# Minibinder variants against a Sphaerotilus TPR repeat protein

The binder covers a mostly helical surface of a TPR repeat protein from Sphaerotilus. This surface runs from a greasy segment near the N-terminus, across a charged middle rich in arginine, to a patch of aromatic side chains.

The target sequence, which may be one domain of the protein: MHTLNTSSLRRCLSVLVLAGAPLGTAWAGYDDGVVAYQRGRHDVALKEFADAAARGDARAQRSLGLMHERGEGVPRDPAQAAECYRKAIAQGLASAQYNLAFVTQAPQSGAPVAVHLATSRP

The starting design, a 75-residue minibinder: SLAELRREYRAAKRLFQRNIFNSQLDIEEAKEFMTIQGGEPAAKARRFVERSKRLKARLQRQYRAIQREYREATA

Predicted structure:
Amino acid sequence: MHTLNTSSLRRCLSVLVLAGAPLGTAWAGYDDGVVAYQRGRHDVALKEFADAAARGDARAQRSLGLMHERGEGVPRDPAQAAECYRKAIAQGLASAQYNLAFVTQAPQSGAPVAVHLATSRP
Amino acid sequence: SLAELRREYRAAKRLFQRNIFNSQLDIEEAKEFMTIQGGEPAAKARRFVERSKRLKARLQRQYRAIQREYREATA
């Protein structure tokens, strides 16, 4: 048992931050979008995801796409959702191929997403 | 200091919230893919779902531990 709680917090924070965080504020906007979305503030989440997506955040591009697909904070637009997912895939978010396949419902044209994604990402 | 602890906790909380949210989306979207696909593509999506579920569970346990430690440290 550790004698101080701060050592556990520092260890977890360091691992999470070092695993994926480049320096800069681009990641902060996506995080704000996630918090807003979980609180049901779809107007705020939409803005934060759109801003982060414009900066090339692949996770924000997928989340923005989901909001378009489901009509959350914007009118439902599956075509716009598909475009957002393609951008996320191009930025290396392989799991967005599942999103693209579902919204297009075209496995032949979209290729078996799980085959490529599962084997290309460790 | 207490101020440093709060700052570190807020940063950790945001990272856990983000990563748990991402894992949940990965699970949900792969499951939806399986509703329109069968065969090997669906089997690979199922294995991805199981890996993602294990990651999400690990993150949730770590998050609950950090929340508990923070509450105890600030009580």
């Amino acid at each position: 048992m550790h004698t101080l709680n701060t050592s556990s917090l520092r260890r977890c924070l360091s691992v999470l931050v070092l695993a994926g965080a480049p320096l800069g504020t681009a990641w902060a906007g996506y995080d704000d979008g996630v918090v807003a979305y979980q609180r049901g503030r779809h107007d705020v989440a939409l803005k934060e995801f759109a801003d982060a997506a414009a900066r090339g955040d692949a996770r924000a591009q997928r989340s923005l796409g989901l909001m378009h697909e489901r009509g959350e904070g914007v009118p439902r637009d599956p075509a716009q959702a598909a475009e957002c997912y393609r951008k996320a895939i191009a930025q290396g978010l392989a799991s967005a191929q599942y999103n693209l396949a579902f919204v297009t419902q075209a496995p032949q044209s979209g290729a078996p997403v799980a085959v490529h994604l599962a084997t290309s990402r460790p | 200091s207490l101020a440093e602890l709060r700052r570190e906790y807020r940063a950790a909380k945001r990272l856990f919230q983000r990563n748990i949210f991402n894992s949940q989306l990965d699970i949900e979207e792969a499951k939806e893919f399986m509703t329109i696909q069968g065969g090997e593509p669906a089997a690979k999506a199922r294995r991805f779902v199981e890996r993602s579920k294990r990651l999400k569970a690990r993150l949730q346990r770590q998050y609950r531990a950090i929340q508990r430690e923070y509450r105890e440290a600030t009580a």

Helix 1 of the binder supplies most of the interface, while helix 2 meets the target around Cys12 and Tyr98. All structures and binding changes here are computed rather than measured, and reflect how a prediction rates each variant's interface. Each mutation is made on the running best and compared with it, beginning with the starting design.

## Trial 1: N22F

With N22F, predicted affinity falls. The binder's Asn22, in helix 1, hydrogen-bonds to target Tyr30 and rests against Arg59, whereas the variant cannot be placed reliably. A phenyl ring is bulkier and cannot make that hydrogen bond, which may explain the loss.

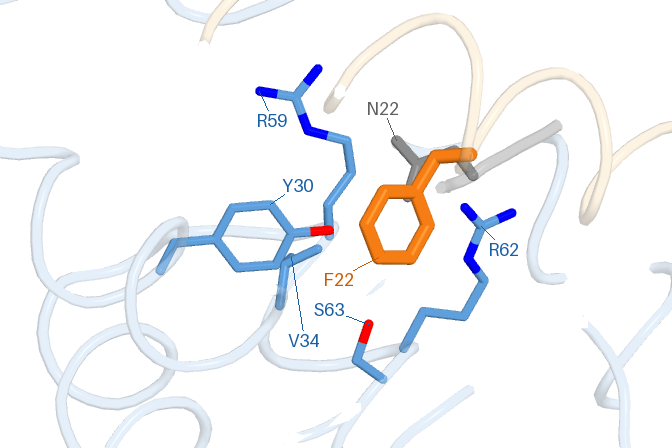
N22F, with the old side chain in gray, the new one in orange, and target residues including Tyr30, Arg59 and Arg62 in blue. These views use one predicted model apiece and draw its polar contacts as dashes; the description keeps to bonds found in a majority of the models.

## Trial 2: K44L

K44L is disfavored by the calculation. Lys44, in binder helix 2, only grazes target Tyr98, and the leucine variant has no dependable binding mode. So slight a contact does not explain the result, though trading a charge for a greasy group may suit the rim of the interface poorly.

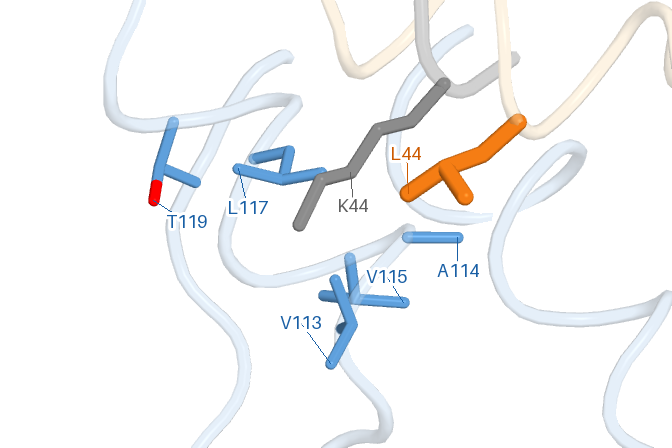
K44L, shown with target Val113, Ala114, Val115, Leu117 and Thr119.

## Trial 3: R14N

R14N is predicted to diminish binding. The binder's Arg14, in helix 1, just reaches target Asp31; with asparagine, the arrangement of the complex is uncertain. A long, positive side chain may offer this acidic spot an attraction that a short, neutral one cannot.

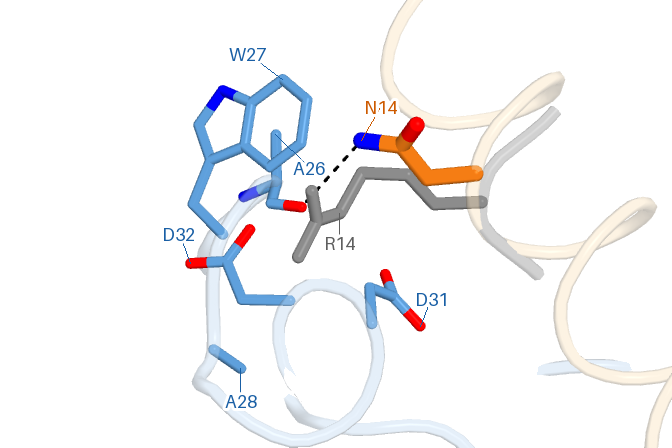
R14N, with target Trp27, Asp31 and Asp32 among the residues drawn.

## Trial 4: A45M

The A45M variant is expected to be a weaker binder. Ala45, in binder helix 2, sits against target Tyr98, and no reliable placement emerges for the variant. A methyl group lets a helix approach a ring closely, so the longer methionine may simply lack room.

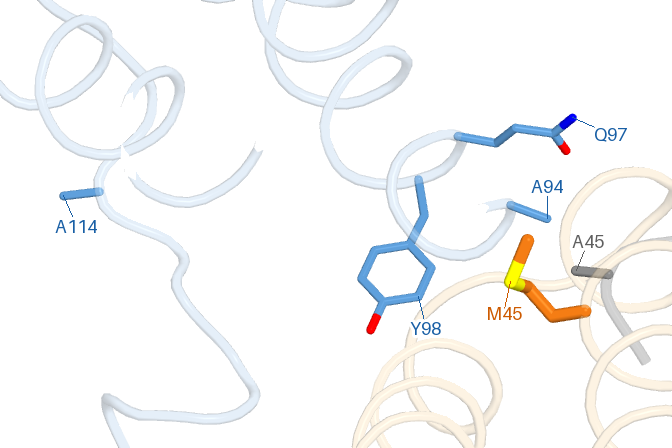
A45M beside target Ala94, Gln97, Tyr98 and Ala114.

## Trial 5: F33T

Predicted affinity falls with F33T. The binder's Phe33, in helix 1, lies against target Tyr98 and Ala101, while the threonine variant's contacts are unresolved. Threonine probably covers less of this nonpolar patch, and its branched side chain is also less suited to a helix.

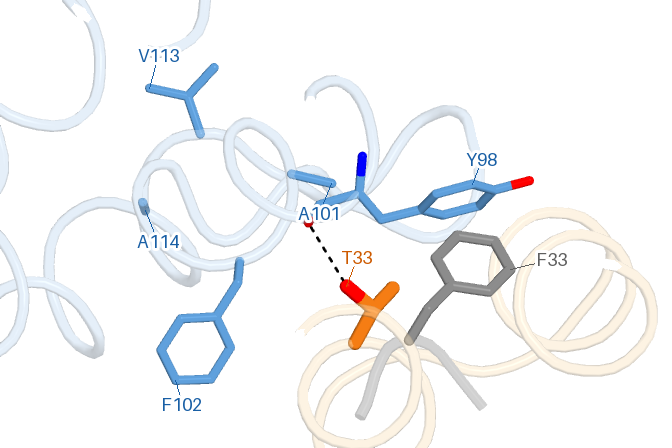
F33T, with target residues including Tyr98, Ala101 and Phe102.

## Trial 6: L25A

The calculation strongly disfavors L25A. Leu25, in binder helix 1, leans on target Arg62, and the alanine variant finds no convincing fit. Arginine has a hydrocarbon stem beneath its charged tip, and leucine plausibly shields that stem where alanine is too short to do so.

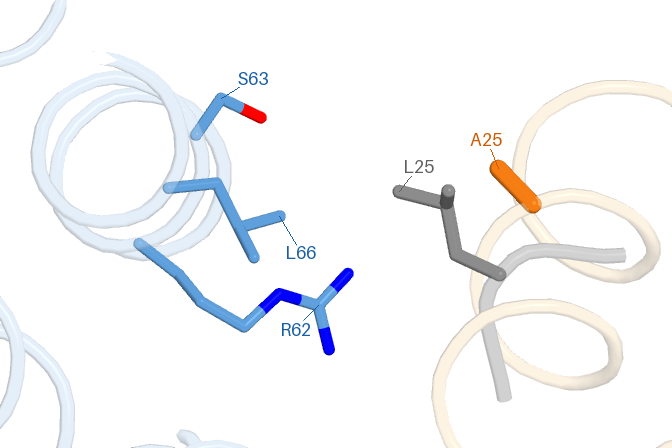
L25A next to target Arg62, Ser63 and Leu66.

## Trial 7: Q17A

Q17A lowers predicted affinity. The binder's Gln17, in helix 1, brushes target Val34, Val35 and Gln38, and the variant's position on the target is unclear. These light contacts may add up to something useful, but they offer no firm explanation.

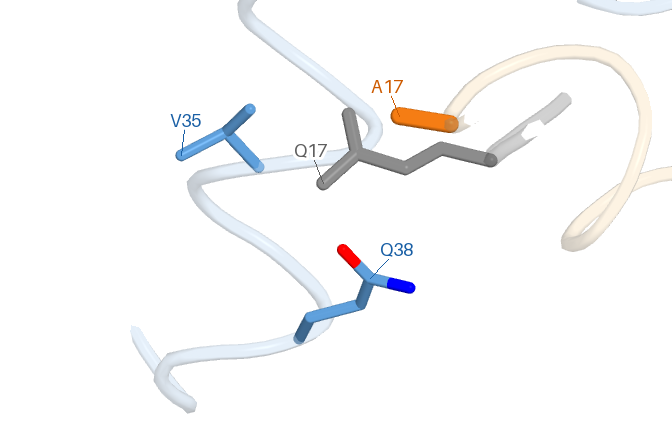
Q17A with target Val35 and Gln38.

## Trial 8: K44W

K44W is expected to weaken binding. The binder's Lys44 has only a glancing contact with target Tyr98, and tryptophan yields no trustworthy model of the complex. Since both an aliphatic and an aromatic replacement lose, lysine's charge or polarity may matter more here than added nonpolar surface.

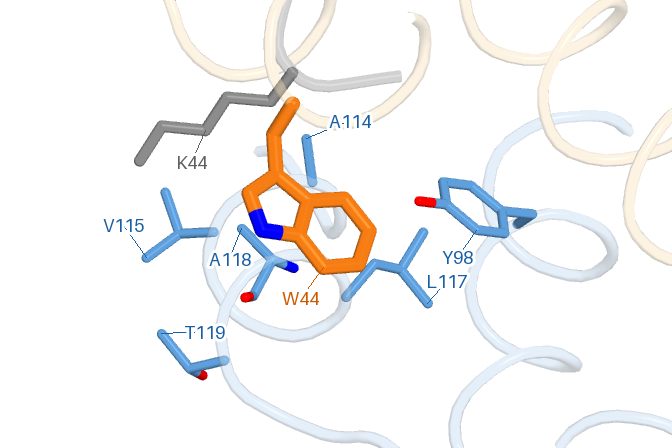
K44W among target residues including Tyr98, Val115 and Leu117.

## Trial 9: E72P

E72P is predicted to diminish binding, so the starting design remains the running best. Glu72, near the end of binder helix 2, has no consistent partner on the target, and the variant cannot be positioned with confidence. Contacts do not explain this, but proline lacks a backbone amide hydrogen and may fray the helix.

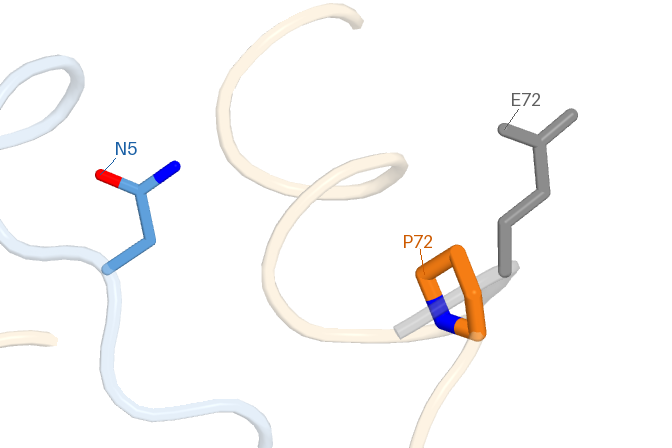
E72P near target Asn5.

## Trial 10: E32N

With E32N, predicted affinity rises sharply, and the variant becomes the running best. Glu32, in binder helix 1, rests against target Phe102 but also lies close to the target's Glu69, bringing like charges together. Asn32 keeps the Phe102 contact and carries no charge. Relief of that repulsion is the likely source of the gain, a reminder that a residue can pack well and still carry an electrostatic cost.

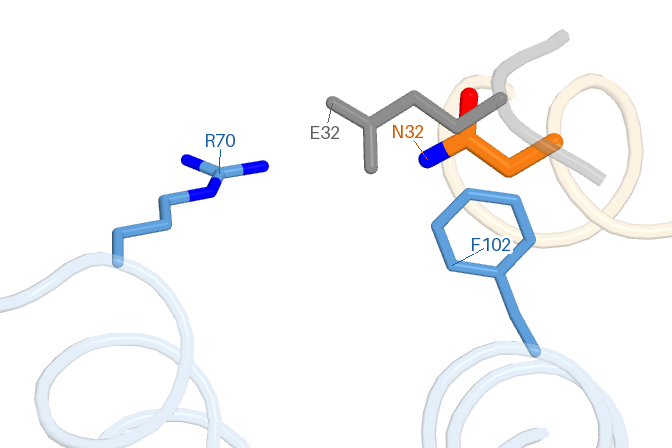
E32N with target Arg70 and Phe102.

## Trial 11: N22F

N22F, now made on the design carrying E32N, is strongly disfavored by the calculation. The binder's Phe22 presses against target Arg59, Arg62 and Leu93 but gives up asparagine's hydrogen bond to Tyr30.

Nearby contacts change too. Binder Asp26 loses its salt bridge to target Arg59, and binder Leu25 comes away from Arg62. Binder Arg18 leaves target Ala26 and sits near the like charge of Arg59. A new hydrogen bond from binder Asn19 to Arg59 apparently cannot make up for the ring's disturbance of this polar network.

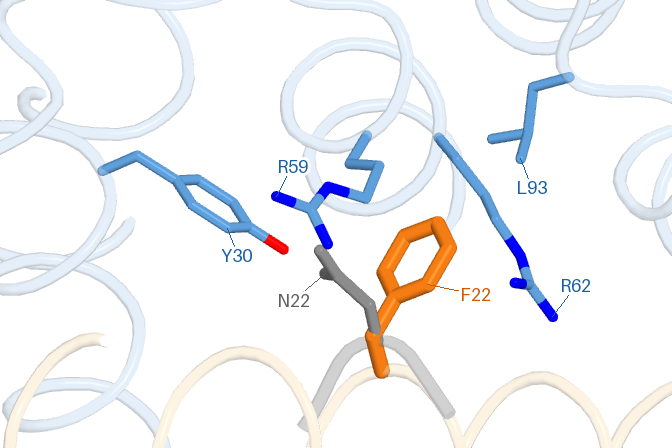
N22F amid target Tyr30, Arg59, Arg62 and Leu93.

## Trial 12: E28D

E28D leaves predicted affinity about the same and is not carried forward. In the running best, Glu28 of binder helix 1 forms a salt bridge with target Arg70, while the shorter Asp28 makes no lasting contact. The bridge seems to add little, as is common for ion pairs that compete with water.

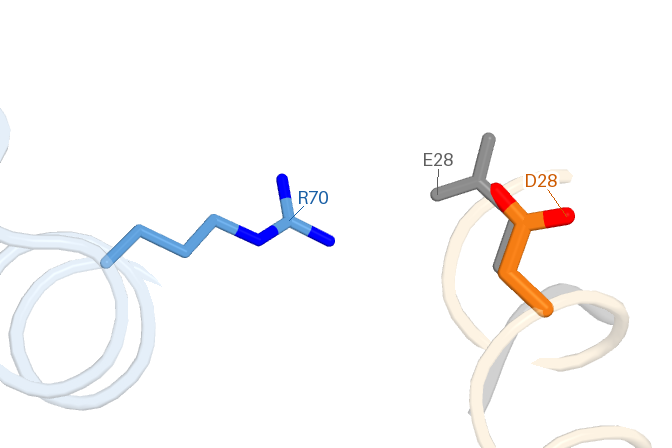
E28D and target Arg70.

## Trial 13: R58K

The calculation is largely indifferent to R58K, and the running best stands. Arg58, in binder helix 2, skims target Val15 and Ala19, whereas Lys58 has no regular partner. The binder also shifts, losing contacts between its Arg18 and target Ala26, its Leu55 and target Ala19, and its Glu69 and target Ser8. These appear to be dispensable.

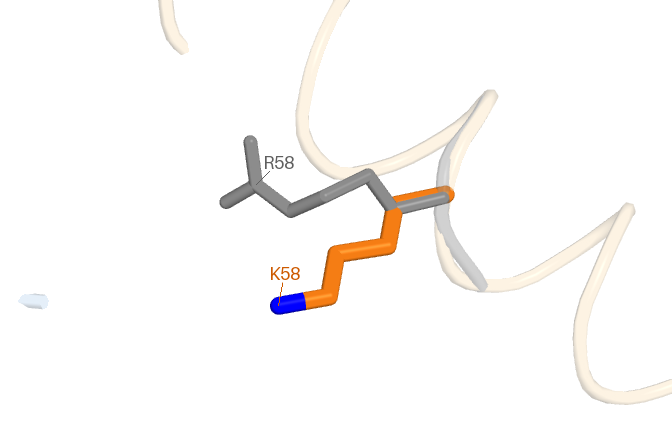
R58K, with the old binder laid onto the new pose and no target residue close enough to draw.

## Trial 14: I66S

Predicted affinity falls steeply with I66S. Ile66, in binder helix 2, nestles against target Ser8 and Cys12, and the serine variant has no well-defined place on the target. Isoleucine probably anchors the target's greasy N-terminal helix, a job for which serine is too small and polar.

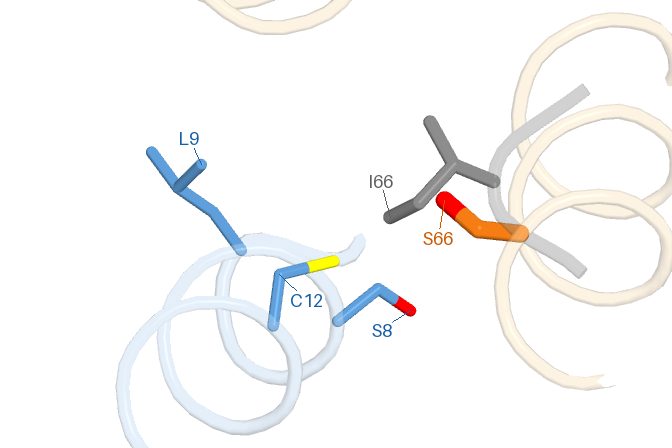
I66S laid onto the earlier design's pose, with target Ser8, Leu9 and Cys12.

## Trial 15: D26E

The D26E variant is expected to be a far weaker binder. Asp26, in binder helix 1, forms salt bridges with target Arg59 and Arg62 and a hydrogen bond to Ser95; with glutamate, no reliable complex emerges. The charge is unchanged, so geometry is the likely cause. One extra methylene may carry the carboxylate past the spot where these partners meet.

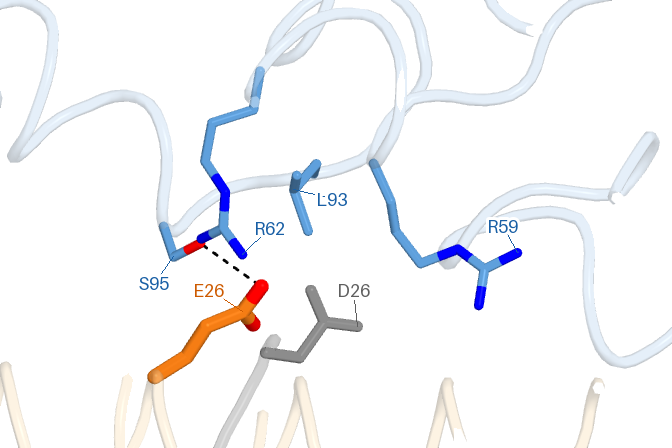
D26E with target Arg59, Arg62, Leu93 and Ser95.

## Trial 16: N22D

N22D is predicted to boost binding and joins E32N in the running best. Like asparagine, the binder's Asp22 hydrogen-bonds to target Tyr30 and lies against Arg59. It adds packing with Tyr30 and a salt bridge to Arg59, although binder Arg18 loses touch with target Ala26. Aspartate likely succeeds by adding a complementary charge while keeping the size and hydrogen bonding that phenylalanine abandons.

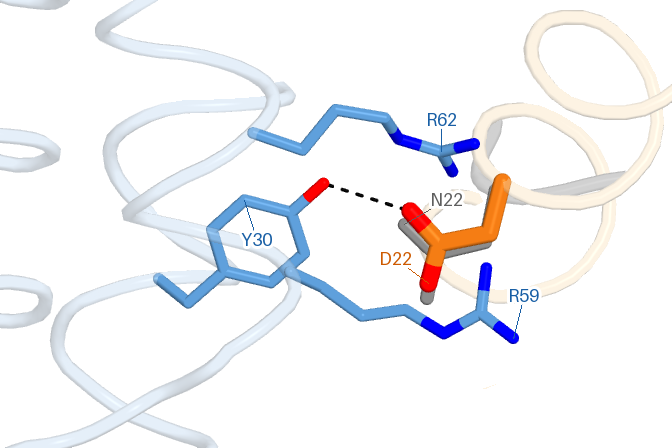
N22D beside target Tyr30, Arg59 and Arg62.

## Trial 17: E69Q

Predicted affinity holds roughly steady with E69Q, which is not kept. The binder's own Glu69, in helix 2, hydrogen-bonds to target Ser8, while Gln69 only grazes it. This bond seems to be worth little, in agreement with its harmless loss under R58K.

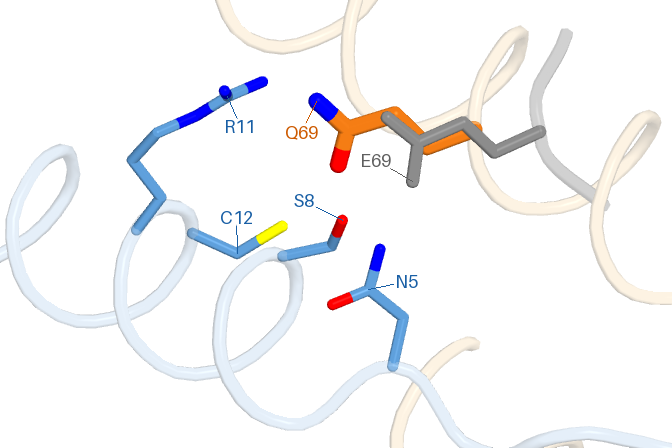
E69Q with target Asn5, Ser8, Arg11 and Cys12.

## Trial 18: E29A

E29A is favored by the calculation and enters the running best. Glu29, in binder helix 1, hydrogen-bonds to target Asn99 and lies against it, whereas Ala29 only lightly meets Ser95, Tyr98 and Asn99. The contacts alone do not explain the gain. Perhaps stripping water from the carboxylate costs more than its hydrogen bond repays, or alanine steadies the helix.

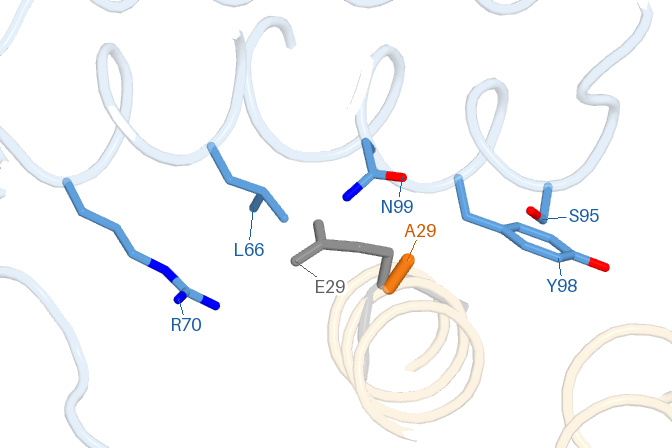
E29A, with target residues including Ser95, Tyr98 and Asn99.

## Trial 19: A12S

A12S makes no appreciable difference to predicted binding and is left out. Ala12, in binder helix 1, is in faint contact with target Leu9, and Ser12 has no persistent partner. This peripheral position appears to accept either small side chain.

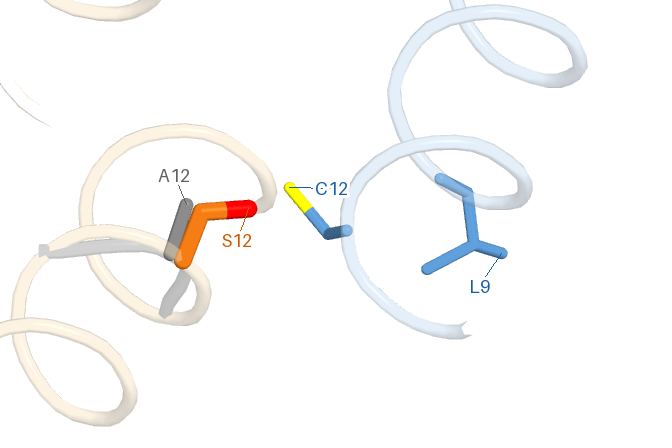
A12S near target Leu9 and Cys12.

## The best design and what the target wants

The overall best carries N22D/E29A/E32N and is predicted to bind far more strongly than the start, through a confidently modelled interface.

Its sequence: SLAELRREYRAAKRLFQRNIFDSQLDIEAAKNFMTIQGGEPAAKARRFVERSKRLKARLQRQYRAIQREYREATA

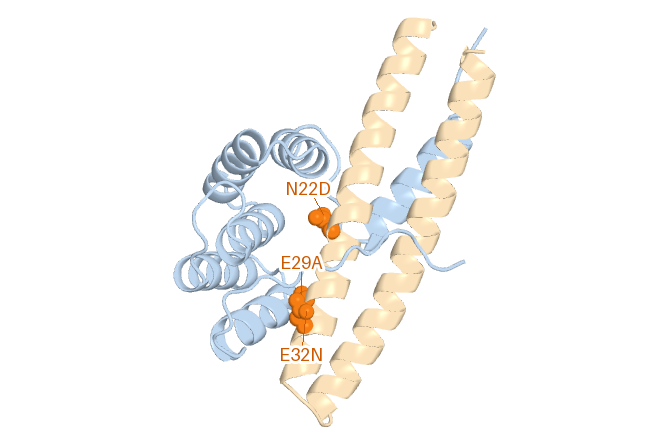
The whole final complex, with the target in pale blue, the binder in pale orange and the N22D/E29A/E32N side chains as orange spheres.

At the target's basic middle, the predictions favor short acidic side chains. In the best design, binder Asp22 pairs with target Arg59 and Tyr30, and binder Asp26 with target Arg62 and Ser95. Between them, binder position 25 calls for nonpolar bulk such as leucine, which covers target Arg62 and Leu66.

At the aromatic patch around target Tyr98 and Phe102, the favored binder combines a ring at position 33, small side chains at 29 and 45, and a neutral one at 32, near target Glu69. At the target's N-terminal helix, it keeps a hydrophobic residue at binder position 66. The binder's Arg14, Gln17 and Lys44 are preferred to the replacements tried, though only the starting design tests them. Its Arg18, Phe21, Ile36 and Phe48 also line the modelled interface but are never varied, while the conservative swaps at binder positions 12, 28, 58 and 69 change little.

On the binder, the predictions argue against glutamate at 26, 29 or 32, added bulk at 22 or 45, small replacements at 25, 33 or 66, greasy residues at 44, and proline at 72.